# Fitting an antibody Fv to a charged site on a penicillinase repressor

This site on the penicillinase repressor from Flavobacterium posed a mixed chemical problem. Acidic and basic side chains lay close together across its helices and loops, with hydrophobic groups scattered among them. A binder had to cover the nonpolar surface without burying a charge that lacked a partner.

Target sequence: MKPIKTKVTPDQIMALEKLMEQLVDFKPTAISNKVVKSVLEDVADKIHVRYRKIIKSADLFNAKKTIGLELKYHEAASMHTFIQMSLPNIPKEEKAYNDLFKLSNDLHQKLI

Starting Fv: VH: EVQLVESGGGLIQPGGSLRLSCAASGLKYNWSYMSWVRQAPGKGLEWVSVINAYGNSAYADSVKGRFTISRDNSKNTLYLQMNSLRAEDTAVYYCARGDTSLNSWGQGTLVTVSS VL: DIQMTQSPSSLSASVGDRVTITCQASQDIDNLLNWYQQKPGKAPKLLIYDASSLYTGVPSRFSGSGSGTDFTFTISSLQPEDIATYYCQQSLIAPYTFGQGTRLEIK

The structures, and every verdict on whether a change helped, hurt or made no difference, came from computation rather than measurement. Each variant was built on the best design so far, which I call the baseline. Binder residues are marked VH or VL, and all others belong to the target. Numbering runs sequentially along each chain and follows no antibody scheme.

## CDR-H2 and CDR-L3

In the VH Tyr54Phe variant, the binder's predicted hold on the target was far weaker. The CDR-H2 tyrosine had rested against Asp11, Met14, Ala15 and Ala96 and hydrogen-bonded to target Asp99. Phenylalanine lay against Met14 and Lys18 in a shifted pose. CDR-H1 picked up contacts, but VH Tyr33 and VH Asn56 left Phe61, and VL Leu32 left Lys64. The penalty may reflect this wider rearrangement as much as the missing hydroxyl.

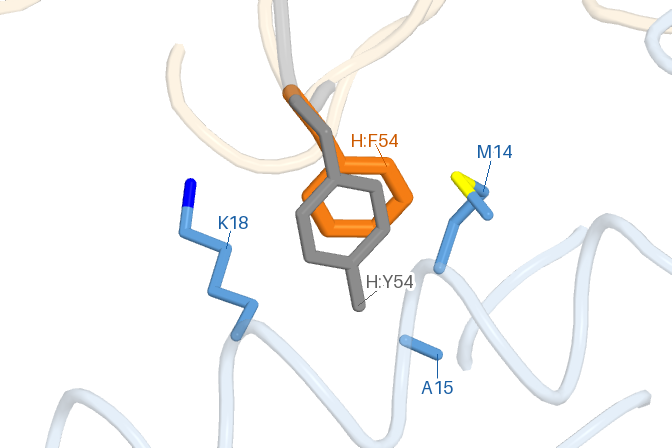
VH Tyr54Phe near target Met14, Ala15 and Lys18, with the old binder laid onto the new pose, the old side chain gray, the new one orange and target residues blue. The close-ups each come from a single predicted structure, whose polar contacts are dashed; the text counts only contacts that most of the models share.

VL Ile93His yielded a looser binder in the model. The CDR-L3 isoleucine had touched target Ala58 and Asn62, whereas histidine kept only Asn62, and neighbouring VL Ala94 lost its packing against Phe61. A new contact between VH Asp99 and Lys95 did not compensate. The more polar ring probably fitted this surface less well than the branched aliphatic chain.

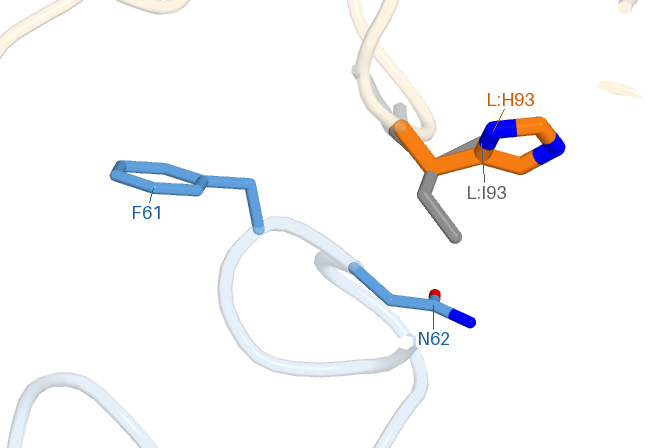
VL Ile93His beside target Phe61 and Asn62, with the old binder superimposed on the new pose.

With VH Ala53Gln, the modelled complex seemed more loosely bound. Alanine had sat against Lys95, while glutamine only grazed Lys95, Ala96 and target Asp99. VH Asp99 gained contact with Lys95, but VH Asn52 came off Phe61 and VH Tyr54 came off Asp11 and Ala15. The longer polar chain apparently unsettled CDR-H2 without finding a firm partner.

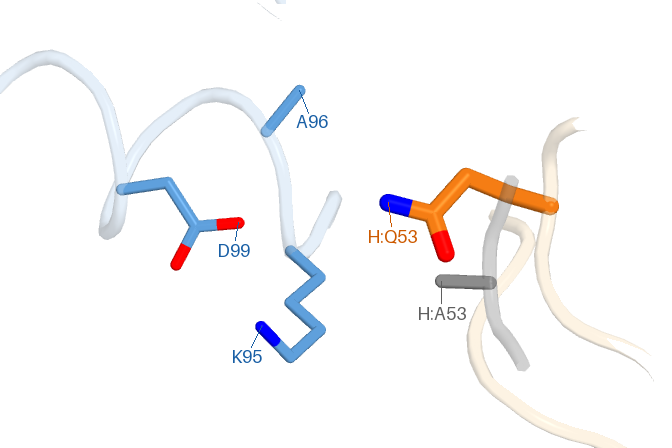
VH Ala53Gln with target Lys95, Ala96 and Asp99.

As for VL Tyr96Ser, predicted binding suffered badly. The tyrosine had hydrogen-bonded to the Phe61 backbone, and serine made no stable contact, presumably because its hydroxyl could not reach. The pose shifted, adding CDR-H1 contacts with Pro91 and Lys18 but separating VH Tyr33 from Phe61 and VH Tyr54 from target Asp11 and Asp99.

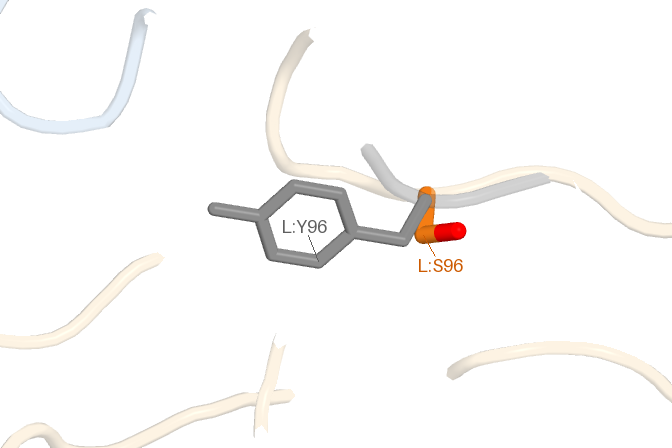
VL Tyr96Ser, with the old binder laid onto the new pose and no target residue near enough to draw.

## CDR-H1, CDR-H2 and the target helices

The VH Trp31Lys variant fell far short of the baseline in computed binding. Tryptophan had no steady target contact in the starting pose, whereas lysine touched Glu94. The only contact lost was the packing of VH Tyr33 against Asp11, so the contacts hardly explained so large a drop. The starting design remained the baseline.

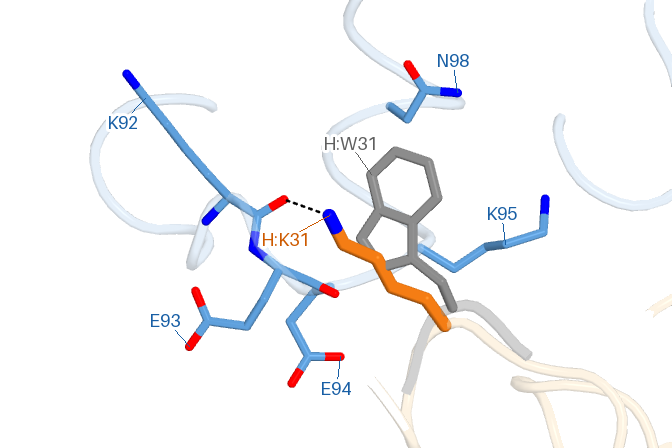
VH Trp31Lys near target Lys92, Glu93, Glu94, Lys95 and Asn98.

In the VH Tyr54Ile variant, the predicted hold was stronger, and this became the baseline. Isoleucine gave up the hydrogen bond to target Asp99 and, of tyrosine's packing partners, kept only Met14, adding Glu17, Lys18 and Tyr51. The pose shifted and brought VH Trp31 against Lys18, Ile90 and Ala96, although VH Asn56 left Phe61 and VL Leu32 left Lys64.

The tyrosine hydroxyl was therefore dispensable. Phenylalanine had also moved the pose, but without recruiting the tryptophan, which suggests that the gain came from how the two loops settled together on the target.

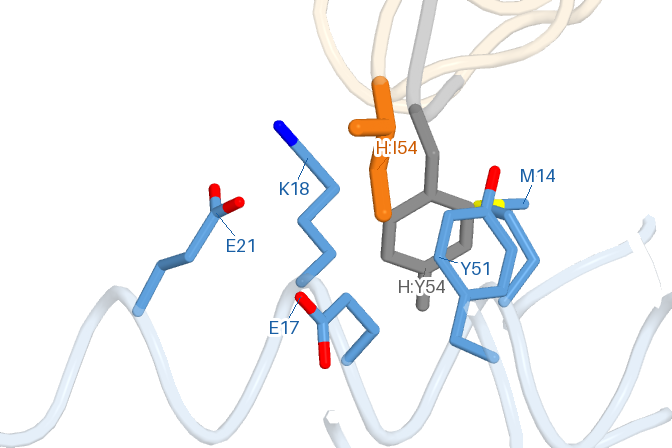
VH Tyr54Ile among target Met14, Glu17, Lys18, Glu21 and Tyr51, with the old binder overlaid on the new pose.

VH Tyr33Trp, applied to this new baseline, was predicted to give a much looser binder. Tyrosine had hydrogen-bonded to Asp11 while contacting Asp11, Met14 and Phe61. Tryptophan still touched Asp11 and Phe61 but lost both the hydrogen bond and Met14. VH Asn52 also lost Tyr51 and Phe61, and VH Trp31 lost Leu100. The indole was probably too bulky, with its donor in the wrong place for the carboxylate.

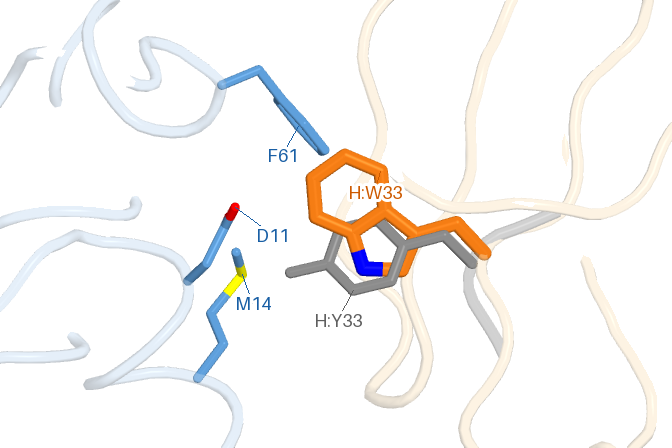
VH Tyr33Trp with target Asp11, Met14 and Phe61.

## CDR-H3 and the edge of CDR-H1

With VH Asp99Tyr, the complex seemed far more loosely bound in the model. This CDR-H3 aspartate had sat near the like charge of Asp11. Tyrosine hydrogen-bonded to Asp11 and lay against it, Phe61 and Lys95, which looked attractive locally. However, VH Tyr33 and VH Asn52 both lost Phe61, and the latter also lost its hydrogen bond to Tyr51. The large ring may have displaced better contacts than it made.

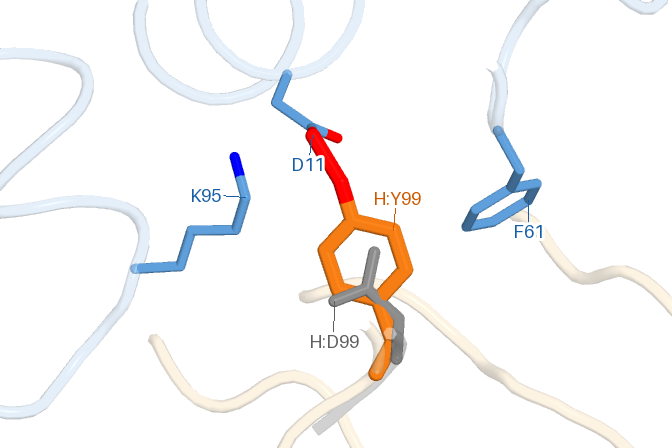
VH Asp99Tyr with target Asp11, Phe61 and Lys95.

For VH Lys28Tyr + VH Arg97Lys, predicted binding was essentially unaffected, and the pair was not kept. At VH position 28, tyrosine retained the contact with Pro91 but lost the hydrogen bond to the Asn89 backbone. At VH position 97, lysine preserved the salt bridge to Glu94. Elsewhere, VH Asn30 gained a hydrogen bond to Lys18, while VH Trp31 lost Glu94 and Leu100.

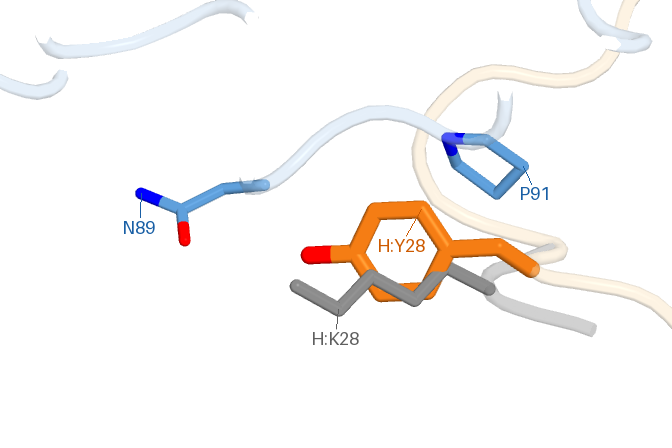
The VH Lys28Tyr change beside target Asn89 and Pro91.

The VH Asp99Ser variant outperformed the baseline in predicted binding and was carried forward. Serine merely brushed Lys95, and no other contacts changed. The likely benefit was removal of the negative charge near Asp11. Tyrosine had removed that charge too, but serine did so without disturbing the packing around Phe61.

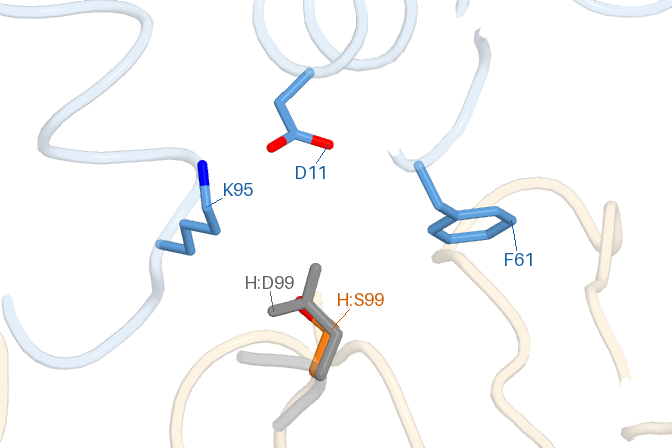
VH Asp99Ser with target Asp11, Phe61 and Lys95.

In the VH Arg97Leu variant, the computed hold was far weaker. Arginine's salt bridge to Glu94 disappeared, and leucine found no lasting contact. VH Lys28 also lost Pro91, and VH Asn52 lost Tyr51 and Phe61. The charge pair plausibly helped to position the heavy chain as a whole.

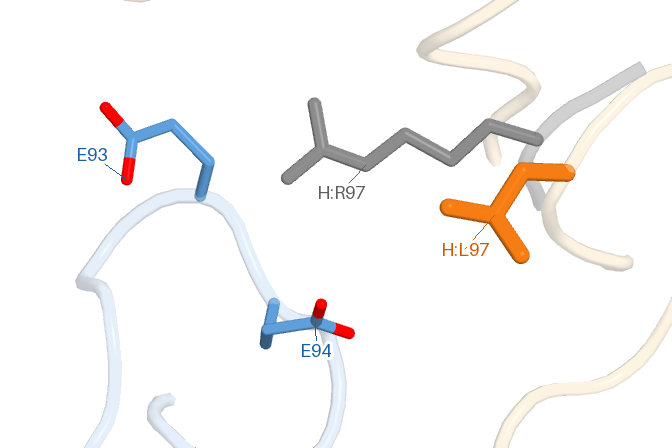
VH Arg97Leu near target Glu93 and Glu94.

VH Arg97Asn + VL Tyr96Asp yielded a much looser predicted binder. Neither new residue engaged the target steadily, so both the Glu94 salt bridge and the hydrogen bond to the Phe61 backbone were lost. VH Asn52 lost its bond to Tyr51, while VH Thr100 gained contact with Lys95. Both positions had already proved sensitive, and this variant could not divide the blame between them.

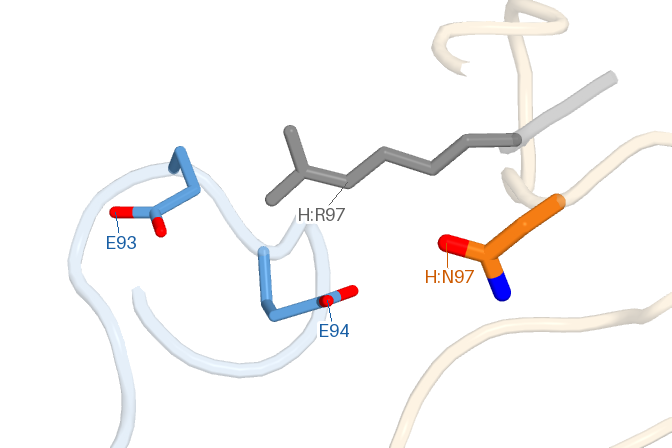
The VH Arg97Asn change near target Glu93 and Glu94.

With VH Lys28Thr, the modelled complex seemed about as tightly bound, and lysine stayed. Threonine touched Pro91 just as lysine had. This contact apparently needed neither a long side chain nor a positive charge.

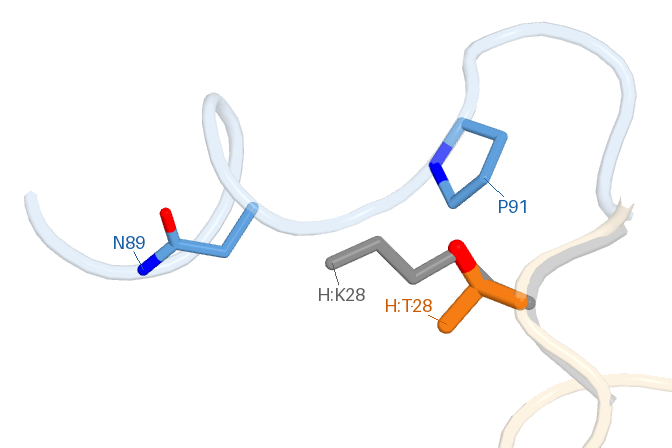
VH Lys28Thr beside target Asn89 and Pro91.

## The target loop around Phe61

In the case of VL Leu92Phe, predicted binding suffered. Both residues made a backbone-to-backbone hydrogen bond with Ala63 and lay against Lys64, but VL Ala94 lost its packing against Phe61. The same loss had accompanied VL Ile93His, hinting that rings at these positions disturbed the fit of CDR-L3.

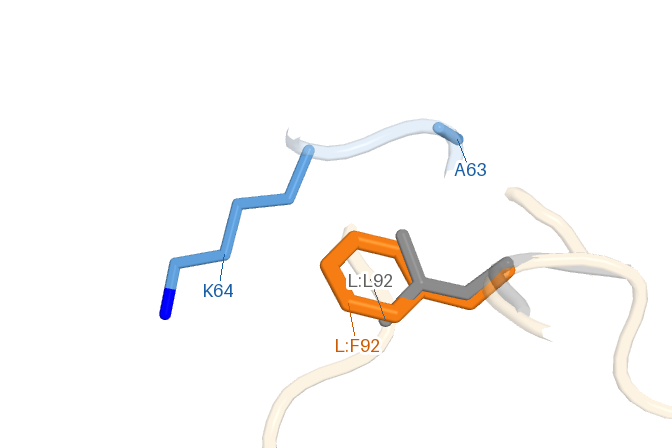
VL Leu92Phe with target Ala63 and Lys64.

The VH Val50Leu variant underperformed the baseline in computed binding. Leucine contacted Phe61 as valine had, but VH Tyr33 traded its packing against Met14 and Phe61 for Asp11, and VH Trp31 lost Ala15. The extra carbon and different branching in CDR-H2 may have nudged the surrounding residues out of place.

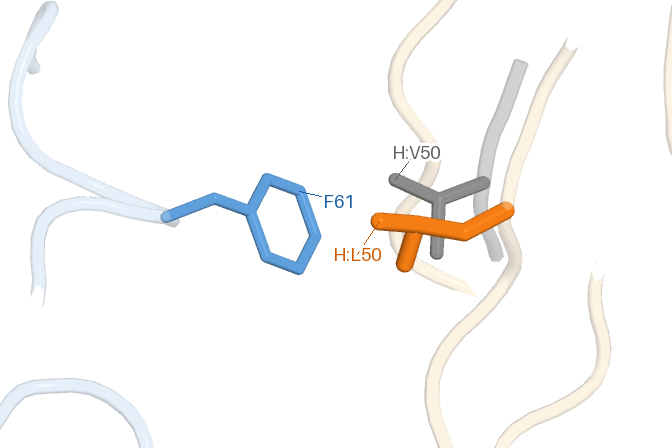
VH Val50Leu against target Phe61.

## Heavy-chain contacts at Glu94 and Lys18

In the VH Arg97Lys variant, the predicted hold was about the same, and arginine was retained. Lysine kept the Glu94 salt bridge with no other contact changes. Set beside the leucine result, this suggested that positive charge mattered more than arginine's particular shape.

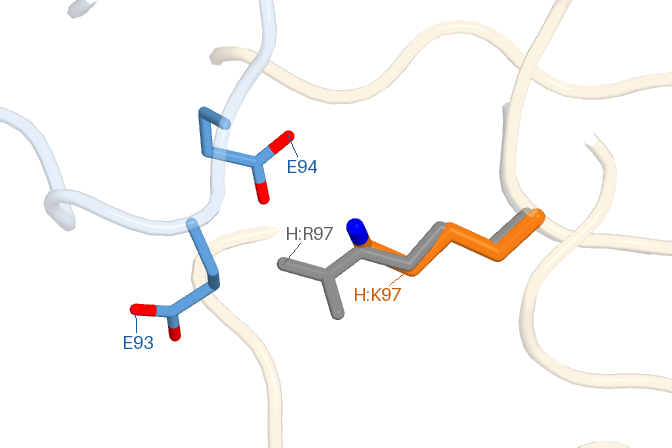
VH Arg97Lys near target Glu93 and Glu94.

VH Ala53Val + VH Ile54Phe yielded a tighter predicted binder and became the baseline. Alanine had touched Met14 and Lys18, and valine kept only Lys18. Phenylalanine retained isoleucine's contacts with Met14, Glu17, Lys18 and Tyr51 and extended to Glu21. In CDR-H3, VH Thr100 reached Lys95 and VH Asn103 hydrogen-bonded to the Glu93 backbone. VH Tyr33 exchanged Met14 and Phe61 for packing against Asp11, and VH Trp31 lost Ala15. Those same shifts had accompanied VH Val50Leu, so they could not by themselves explain either outcome.

Neither change was tested alone on this baseline, so the credit belonged to the pair. Phenylalanine at VH position 54 had done badly in the starting design, and its value probably depended on the surrounding sequence and pose.

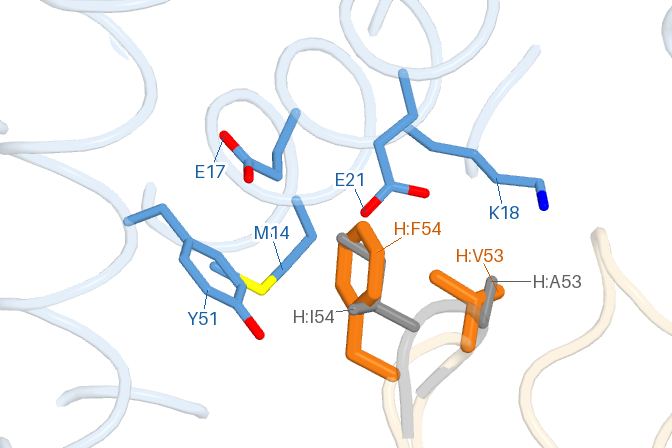
VH Ala53Val + VH Ile54Phe with target Met14, Glu17, Lys18, Glu21 and Tyr51.

## The whole interface

The best design carried VH Ala53Val + VH Tyr54Phe + VH Asp99Ser. It was predicted to bind far better than the start, and its interface was modelled with confidence.

Final Fv: VH: EVQLVESGGGLIQPGGSLRLSCAASGLKYNWSYMSWVRQAPGKGLEWVSVINVFGNSAYADSVKGRFTISRDNSKNTLYLQMNSLRAEDTAVYYCARGSTSLNSWGQGTLVTVSS VL: DIQMTQSPSSLSASVGDRVTITCQASQDIDNLLNWYQQKPGKAPKLLIYDASSLYTGVPSRFSGSGSGTDFTFTISSLQPEDIATYYCQQSLIAPYTFGQGTRLEIK

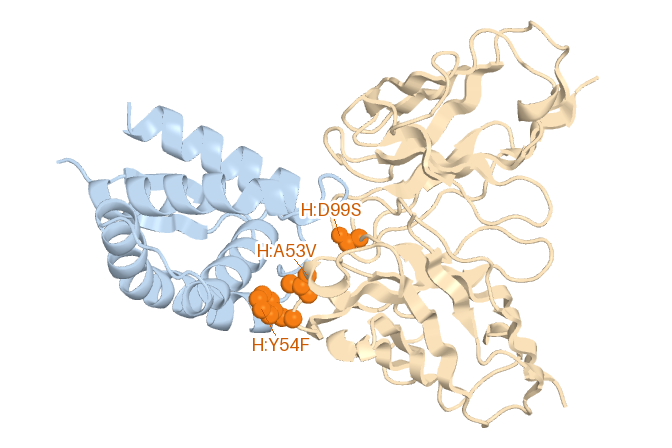
The final complex, with the target pale blue, the binder pale orange and side chains that differ from the start shown as orange spheres.

Against the target helices, the predictions favored hydrophobic packing: isoleucine at VH position 54, or better still phenylalanine paired with VH Val53, covering Met14, Tyr51 and probably the aliphatic stems of the charged residues nearby. They also favored keeping VH Trp31, which ended up against Lys18, Leu19, Ile90, Glu94 and Ala96.

At the acidic residues, they favored VH Tyr33 as a hydrogen-bond partner for Asp11, a small neutral residue at VH position 99, and arginine or lysine at VH position 97 to pair with Glu94. VH position 28 tolerated the replacements tried.

Around the Phe61 loop, they favored the existing compact fit of VH Val50, VH Asn52 and VH Ala58, with aliphatic VL Leu92 and VL Ile93 and backbone hydrogen bonds from CDR-L3. VL Tyr96 was also worth keeping, although its hydrogen bond was not among the final contacts.

The changes to avoid, by these predictions, were removing the Glu94 salt bridge, leaving an acid beside Asp11, placing glutamine at VH position 53, and adding bulk around Phe61, even where the larger side chain made new contacts of its own.